# Swapping side chains in an antibody Fv against hemerythrin

Our target was hemerythrin from Gammaproteobacteria: MSEDFLELPVAFMNADHAEFVQALAELEQLLESGDTAAVGPAFERLLEHTREHFGREEAAMEQIQFPPYRAHKGEHERVLGVMEQILAQWQAAPDSERMQGYIEDMRGWFHQHLDTMDRVTSVWLARNGIE

We started from this Fv, numbered sequentially along each chain: VH: QVQLKESGPGLVAPSQSLSITCTVSGFPQGIYRMSWIRQPPGKGLEWLGVIRVEFDPYYNSAFLSRLSISKDNSKSQVFLKMNSLQTDDTAIYYCVRIHKNRLDVWGAGTTVTVSS VL: DVLMTQTPLSLPVSLGDQASISCRSSQSVLSLDGNNYLEWYLQKPGQSPQLLIYKASNRFSGVPDRFSGSGSGTDFTLKINRVEAEDLGLYYCFQSLQVPWTFGGGTKLEIK

Modelled complex:
Amino acid sequence: MSEDFLELPVAFMNADHAEFVQALAELEQLLESGDTAAVGPAFERLLEHTREHFGREEAAMEQIQFPPYRAHKGEHERVLGVMEQILAQWQAAPDSERMQGYIEDMRGWFHQHLDTMDRVTSVWLARNGIE
Amino acid sequence: QVQLKESGPGLVAPSQSLSITCTVSGFPQGIYRMSWIRQPPGKGLEWLGVIRVEFDPYYNSAFLSRLSISKDNSKSQVFLKMNSLQTDDTAIYYCVRIHKNRLDVWGAGTTVTVSS
Amino acid sequence: DVLMTQTPLSLPVSLGDQASISCRSSQSVLSLDGNNYLEWYLQKPGQSPQLLIYKASNRFSGVPDRFSGSGSGTDFTLKINRVEAEDLGLYYCFQSLQVPWTFGGGTKLEIK
Repeated sequence: MSEDFLELPVAFMNADHAEFVQALAELEQLLESGDTAAVGPAFERLLEHTREHFGREEAAMEQIQFPPYRAHKGEHERVLGVMEQILAQWQAAPDSERMQGYIEDMRGWFHQHLDTMDRVTSVWLARNGIE
Repeated sequence: QVQLKESGPGLVAPSQSLSITCTVSGFPQGIYRMSWIRQPPGKGLEWLGVIRVEFDPYYNSAFLSRLSISKDNSKSQVFLKMNSLQTDDTAIYYCVRIHKNRLDVWGAGTTVTVSS
Repeated sequence: DVLMTQTPLSLPVSLGDQASISCRSSQSVLSLDGNNYLEWYLQKPGQSPQLLIYKASNRFSGVPDRFSGSGSGTDFTLKINRVEAEDLGLYYCFQSLQVPWTFGGGTKLEIK
């Protein structure tokens, strides 16, 4: 497997990141195949995974008293809020082109977030013995 | 028919600001990511930034602090603003639609010359 | 930033020749989703760029089958079987995995 993403020194973060990326790809496949009935449930699973993923990171950051904790957590809260709005919009009025745009937004944000905030966090976590 | 049309000032003095408007027709602009790309004379393509559907714009770090991208979905318009122009900012500026992570529709471009 | 290096910078050909253009990235553009976020664009003289290949090997709609893309990770190739006059121009590779998105320096395909 290529090193397309920053491989972090913290295994649970790498696992969560891989699941996020794979879930986005699965969502995109559902849109391409026209299986719109499955899109909402798939997005709900992605959202729940993301809540759990961010919760694990935040708990770890809190445990080591990570100095940029508030900034990192704040970005997590902002993204969850956006994702909740996306799901609500889909449930009210499904629009596959709009959902495609949202998937692209989330993919772009994720790569940026991993390369910036998650990279720094993971180095600090590893230095404090968190795996 | 899907079209992107850039409209800009043509000639701008150094140290001044550039404003370009991209007018979109034939698709609902607000549900697509849009990008600005430029091409200096005789040189290659340079990505400036992207305005996203629901997330904040993201800019090429080389233009950080002097570049702003915004949109008005009700008018189907996307805007580029760049401050503190230098002569090496002379280029053709393109507005580009992104769909399925592809730069699939390009405007014809608008030439901006920065000269004293 | 991901540096995209194209070779050659200029590629003179005769019509009907096979052409091959290389693109190398300083970091992998292969995503954990299994896709290479690598594209090829053609800019004909006096025109805006147009998409040829996306995800390294997929031809965009309307692109002739004489164009093919290959490669993975950091090494990519665009091949043109039997170059036609309408294929002349500047070719760019482009990565869209990591921001800032970056283009290669370009390859000019021209008649000998």

Every structure and outcome here was predicted by computer, and none came from an assay.

## Heavy F55->Y and heavy K100->V

Our first candidate carried heavy F55->Y and heavy K100->V, and was predicted to fall far short of its parent, the starting design. Heavy F55 had nestled against target V79, V82, D105, M106 and W109, while heavy K100 touched target Q100 and made a backbone hydrogen bond to E104. Adding a hydroxyl to that largely greasy patch may have been costly, but with two swaps and no reliable pose, we couldn't tell. We kept the parent.

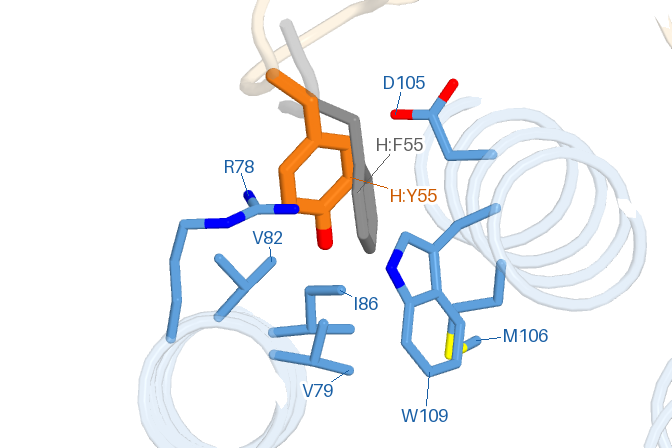
Heavy F55->Y overlaid on the parent's pose, with the old side chain gray, the new one orange, and target residues including V82, M106 and W109 blue. Each close-up shows one of several predicted models, with close polar atoms joined by dashes; a bond that most other predictions lack is treated as absent in the text.

## Heavy R52->K and light Y37->G

With heavy R52->K and light Y37->G, the Fv was expected to bind far less strongly. Heavy R52 had rested on target D105, and light Y37 had both leaned on and hydrogen-bonded to target R107. Lysine kept the charge, whereas glycine removed a whole side chain, but no dependable structure emerged to show the consequences. We dropped both.

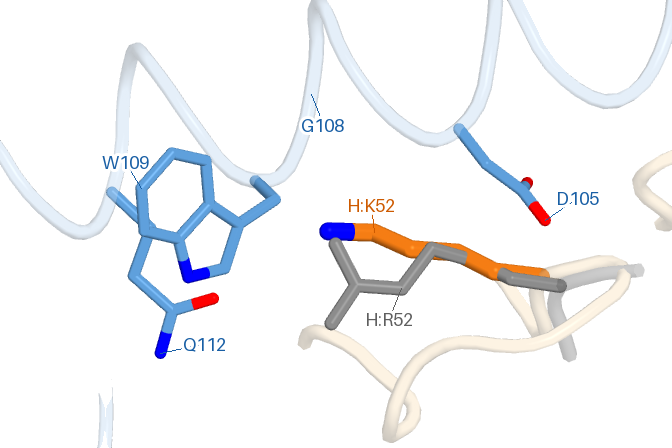
Heavy R52->K beside target D105, G108, W109 and Q112.

## Heavy N101->T

Next came heavy N101->T, and predicted affinity worsened sharply. The asparagine had made a backbone hydrogen bond to target E104. Threonine branches close to the backbone and might have distorted the loop, although this candidate couldn't be placed with confidence. The parent stayed.

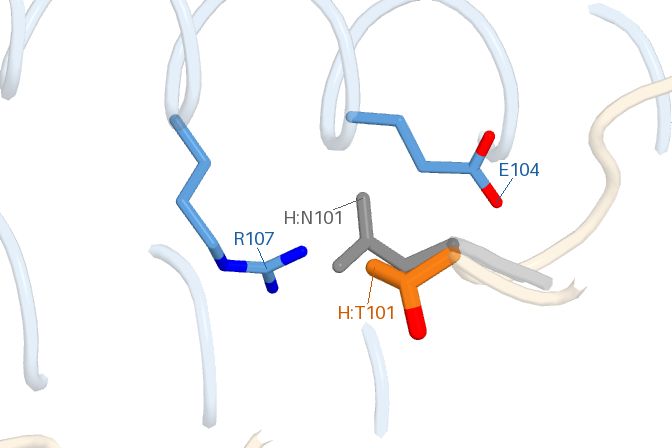
Heavy N101->T near target E104 and R107.

## Heavy H99->Y and light V99->L

Heavy H99->Y with light V99->L gave a better predicted binder, which became the parent. The histidine's hydrogen bond to target E97 gave way to tyrosine packing, while light position 99 made no lasting contact either way. The pose also shifted: heavy Y32 moved its hydrogen bond from target E97 to D95 and lay against both, and heavy I31 left target E97 and R98. The larger ring may have reseated the Fv, but neither swap was tested alone.

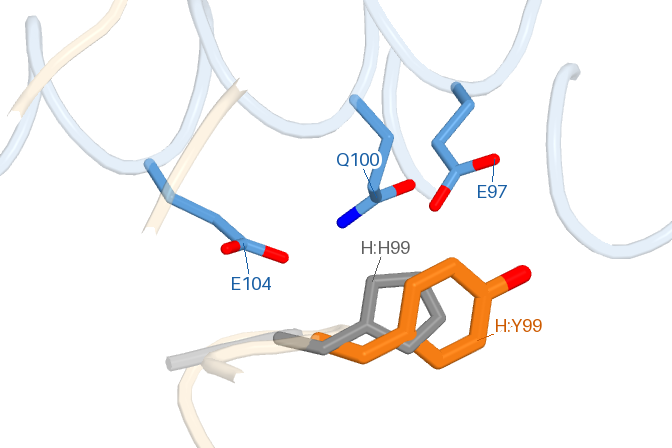
Heavy H99->Y with target E97, Q100 and E104.

## Light L97->W and light L99->R

After light L97->W and light L99->R, the model showed a loss in affinity, so we kept both leucines. The tryptophan retained the contact with target H111 and added R107, and the arginine reached target G108. Meanwhile, light D33 left target V21 and came close to E28. Repulsion between those two acids may have outweighed the extra packing.

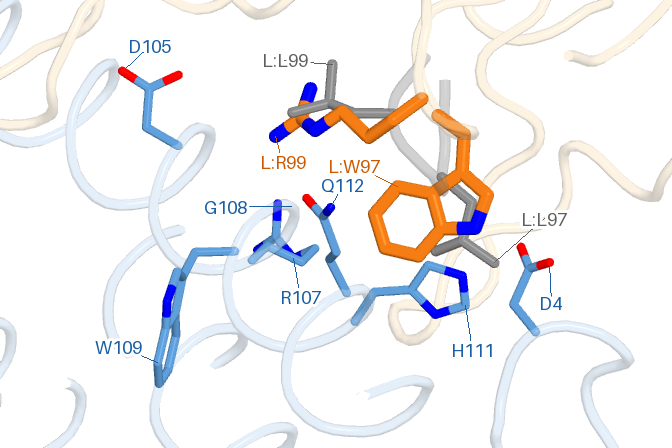
Light L97->W and light L99->R near target R107, G108 and H111.

## Heavy K100->R

The candidate carrying heavy K100->R roughly matched the parent in predicted binding. Arginine preserved the packing against target Q100 and the backbone hydrogen bond to E104, but simply lay against target E32, where lysine had formed a salt bridge. That looked like an even trade, and the parent stood.

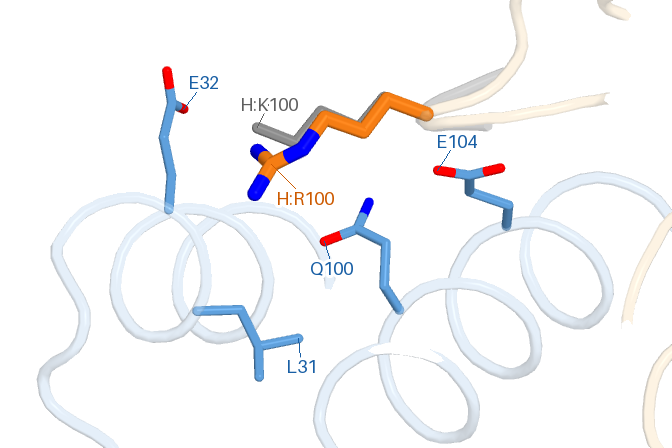
Heavy K100->R among target L31, E32, Q100 and E104.

## Light L30->N and light Y37->F

Given light L30->N and light Y37->F, the Fv was expected to bind about as strongly as before. Light position 30 went from grazing target L6 to resting on D4. Phenylalanine stayed against target R107 but lacked the hydroxyl for the hydrogen bond, and light D33 lost its salt bridge to that arginine. Perhaps the ring mattered most, or the new contact offset the losses. Neither swap was kept.

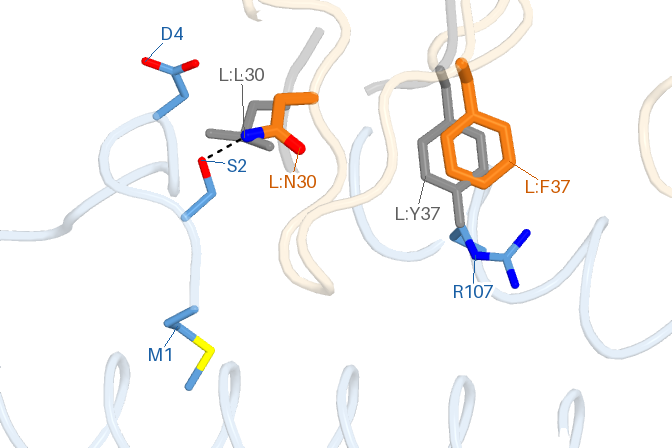
Light L30->N and light Y37->F with target D4 and R107.

## Light Q98->Y

Then came light Q98->Y, and computed affinity improved. Glutamine had only brushed target H111, whereas tyrosine settled against both F5 and H111. Elsewhere, light L32 gained a backbone hydrogen bond to target H111, and heavy E54 met target R98. Here we could credit a single swap, probably because an aromatic side chain suited those two target rings. This became the parent.

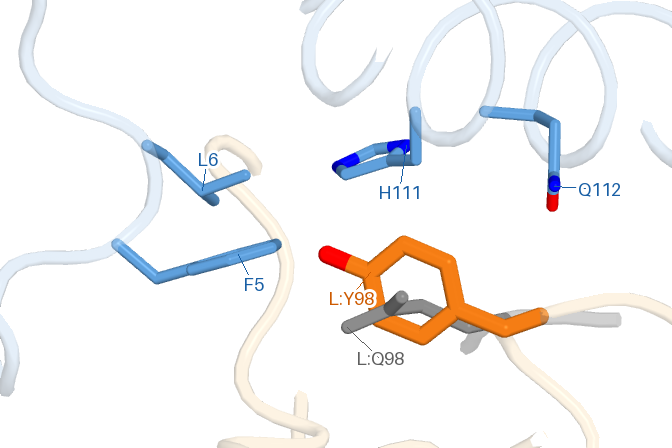
Light Q98->Y beside target F5, L6, H111 and Q112.

## Heavy R52->S

Heavy R52->S made a worse predicted binder. Serine hydrogen-bonded to target D105, where arginine had packed. Nearby, heavy F55 exchanged target Y102 for V82 and M106, and heavy E54 exchanged target R98 for Y102. The new bond apparently couldn't replace a long, positive side chain beside an acid, so we kept arginine.

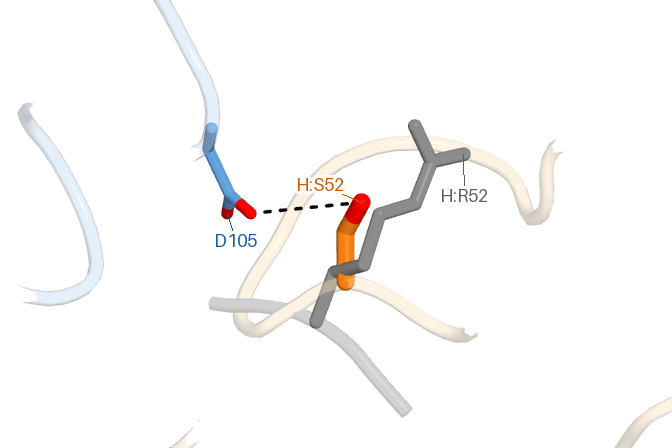
Heavy R52->S next to target D105.

## Heavy F27->R and heavy R52->T

After heavy F27->R and heavy R52->T, predicted affinity fell below the parent's. Heavy position 27 turned its packing against target E97 into a salt bridge, and threonine still touched target D105. However, heavy E54 lost target V82 and R98, and light L32 lost its bond to target H111. Removing heavy R52 was a plausible cause, given the serine result, though either swap could have contributed. Both were discarded.

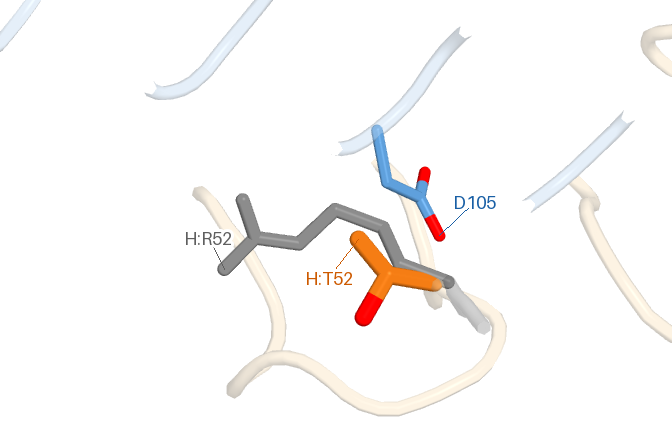
Heavy R52->T next to target D105.

## Heavy K100->R and light S31->D

The candidate with heavy K100->R and light S31->D was predicted to outperform the parent, and replaced it. Aspartate kept serine's hydrogen bond to target H111, pressed against that ring and added a salt bridge to target R107, although light L32 lost its backbone bond to target H111. Heavy position 100 again gave up its salt bridge with target E32, but this time heavy R102 formed one. Since heavy K100->R alone had changed little in an earlier parent, the aspartate seemed the likelier contributor, though the two may have cooperated.

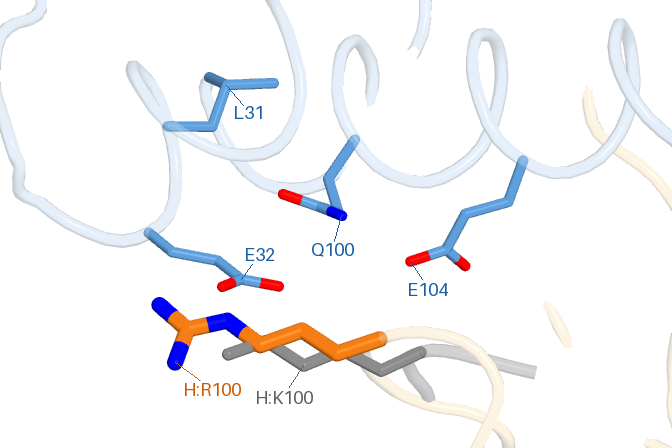
Heavy K100->R with target L31, E32, Q100 and E104.

## Heavy R52->L and heavy N101->G

With heavy R52->L and heavy N101->G, the Fv was expected to bind less strongly. Leucine still lay against target D105, and glycine kept the backbone bond to target E104 but lost asparagine's packing there. Despite new contacts from heavy V53 and E54 to target D105, heavy R33 stopped packing against it, and light D33 lost its bridge to target R107. Lost charge or a looser loop might have been responsible. We stayed with the parent.

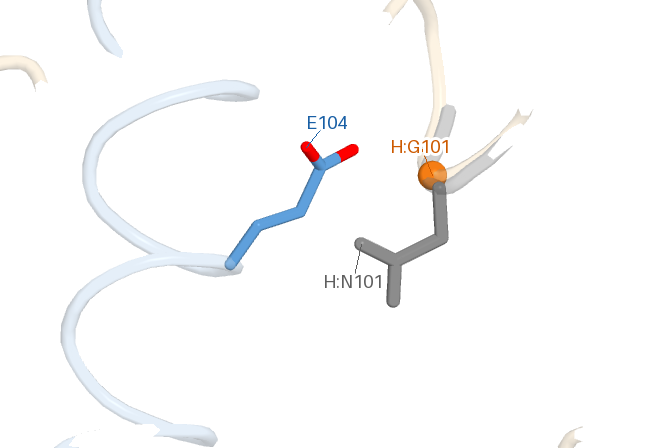
Heavy N101->G beside target E104.

## Light Y37->K and light L97->T

We then saw light Y37->K with light L97->T, and modelled affinity worsened. Where tyrosine had offered target R107 a ring and a hydrogen bond, lysine brought another positive charge. Threonine only skimmed target H111, which leucine had packed against. The pose shifted, breaking the salt bridges from light D31 to target R107 and heavy R102 to target E32. Repulsion and thinner packing could both have hurt, and we kept neither swap.

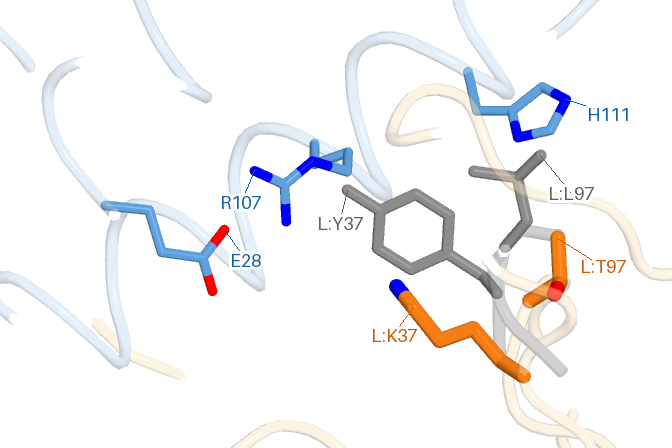
Light Y37->K and light L97->T near target E28, R107 and H111.

## Light L30->I and light D33->S

Light L30->I with light D33->S produced a far worse predicted binder. Light position 30 merely traded a glancing contact with target L6 for one with H111. Light D33 had packed against target V21 and A25 and bridged to R107, and serine scarcely reached any of them. Those losses seemingly outweighed any relief from removing an acid near target E28, although the swaps weren't separated. The parent held.

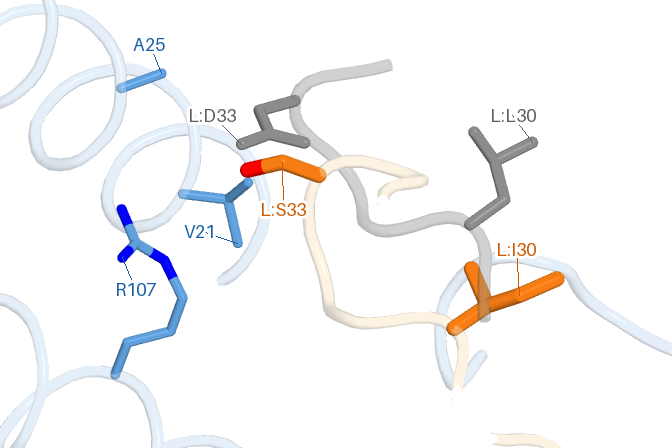
Light D33->S and light L30->I with target V21, A25 and R107.

## The swaps carried forward

Our best design combined heavy H99->Y and K100->R with light S31->D, Q98->Y and V99->L, and was predicted to bind far better than the start, in a confidently modelled pose.

Its sequence was: VH: QVQLKESGPGLVAPSQSLSITCTVSGFPQGIYRMSWIRQPPGKGLEWLGVIRVEFDPYYNSAFLSRLSISKDNSKSQVFLKMNSLQTDDTAIYYCVRIYRNRLDVWGAGTTVTVSS VL: DVLMTQTPLSLPVSLGDQASISCRSSQSVLDLDGNNYLEWYLQKPGQSPQLLIYKASNRFSGVPDRFSGSGSGTDFTLKINRVEAEDLGLYYCFQSLYLPWTFGGGTKLEIK

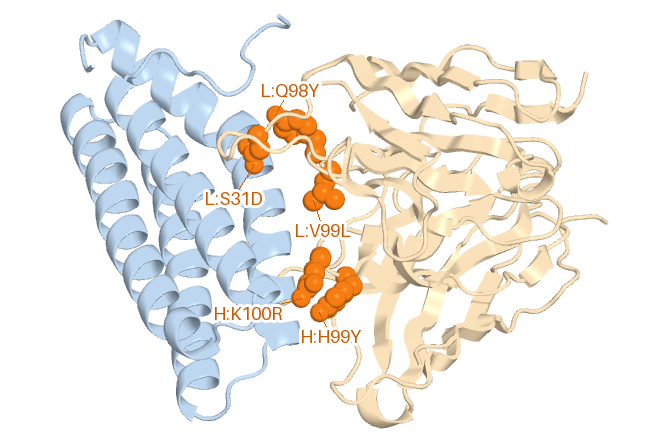
The whole final complex, with the target pale blue, the binder pale orange and the swapped side chains as orange spheres.

So what did this target want? On the heavy chain, the predictions favored positive side chains facing acids: R33 at target E104 and D105, R52 at target D105, and R102 at target E32, with lysine or arginine at heavy position 100. They also favored designs with rings at heavy Y32 and Y99, near target E97, and heavy F55, against target M106 and W109, along with asparagine at heavy position 101 beside target E104.

On the light chain, they favored surrounding target R107 with the acids D31 and D33 and an aromatic residue at position 37. Light L97 and Y98 supplied packing against target H111, and light L32 offered a hydrophobic side chain to target A18 and V21.

The predictions argued against replacing heavy R52 or N101, putting positive charge at light position 37, or shortening light D33, though much of that evidence came from paired swaps. And an added hydrogen bond or salt bridge never guaranteed a predicted gain when contacts elsewhere were lost.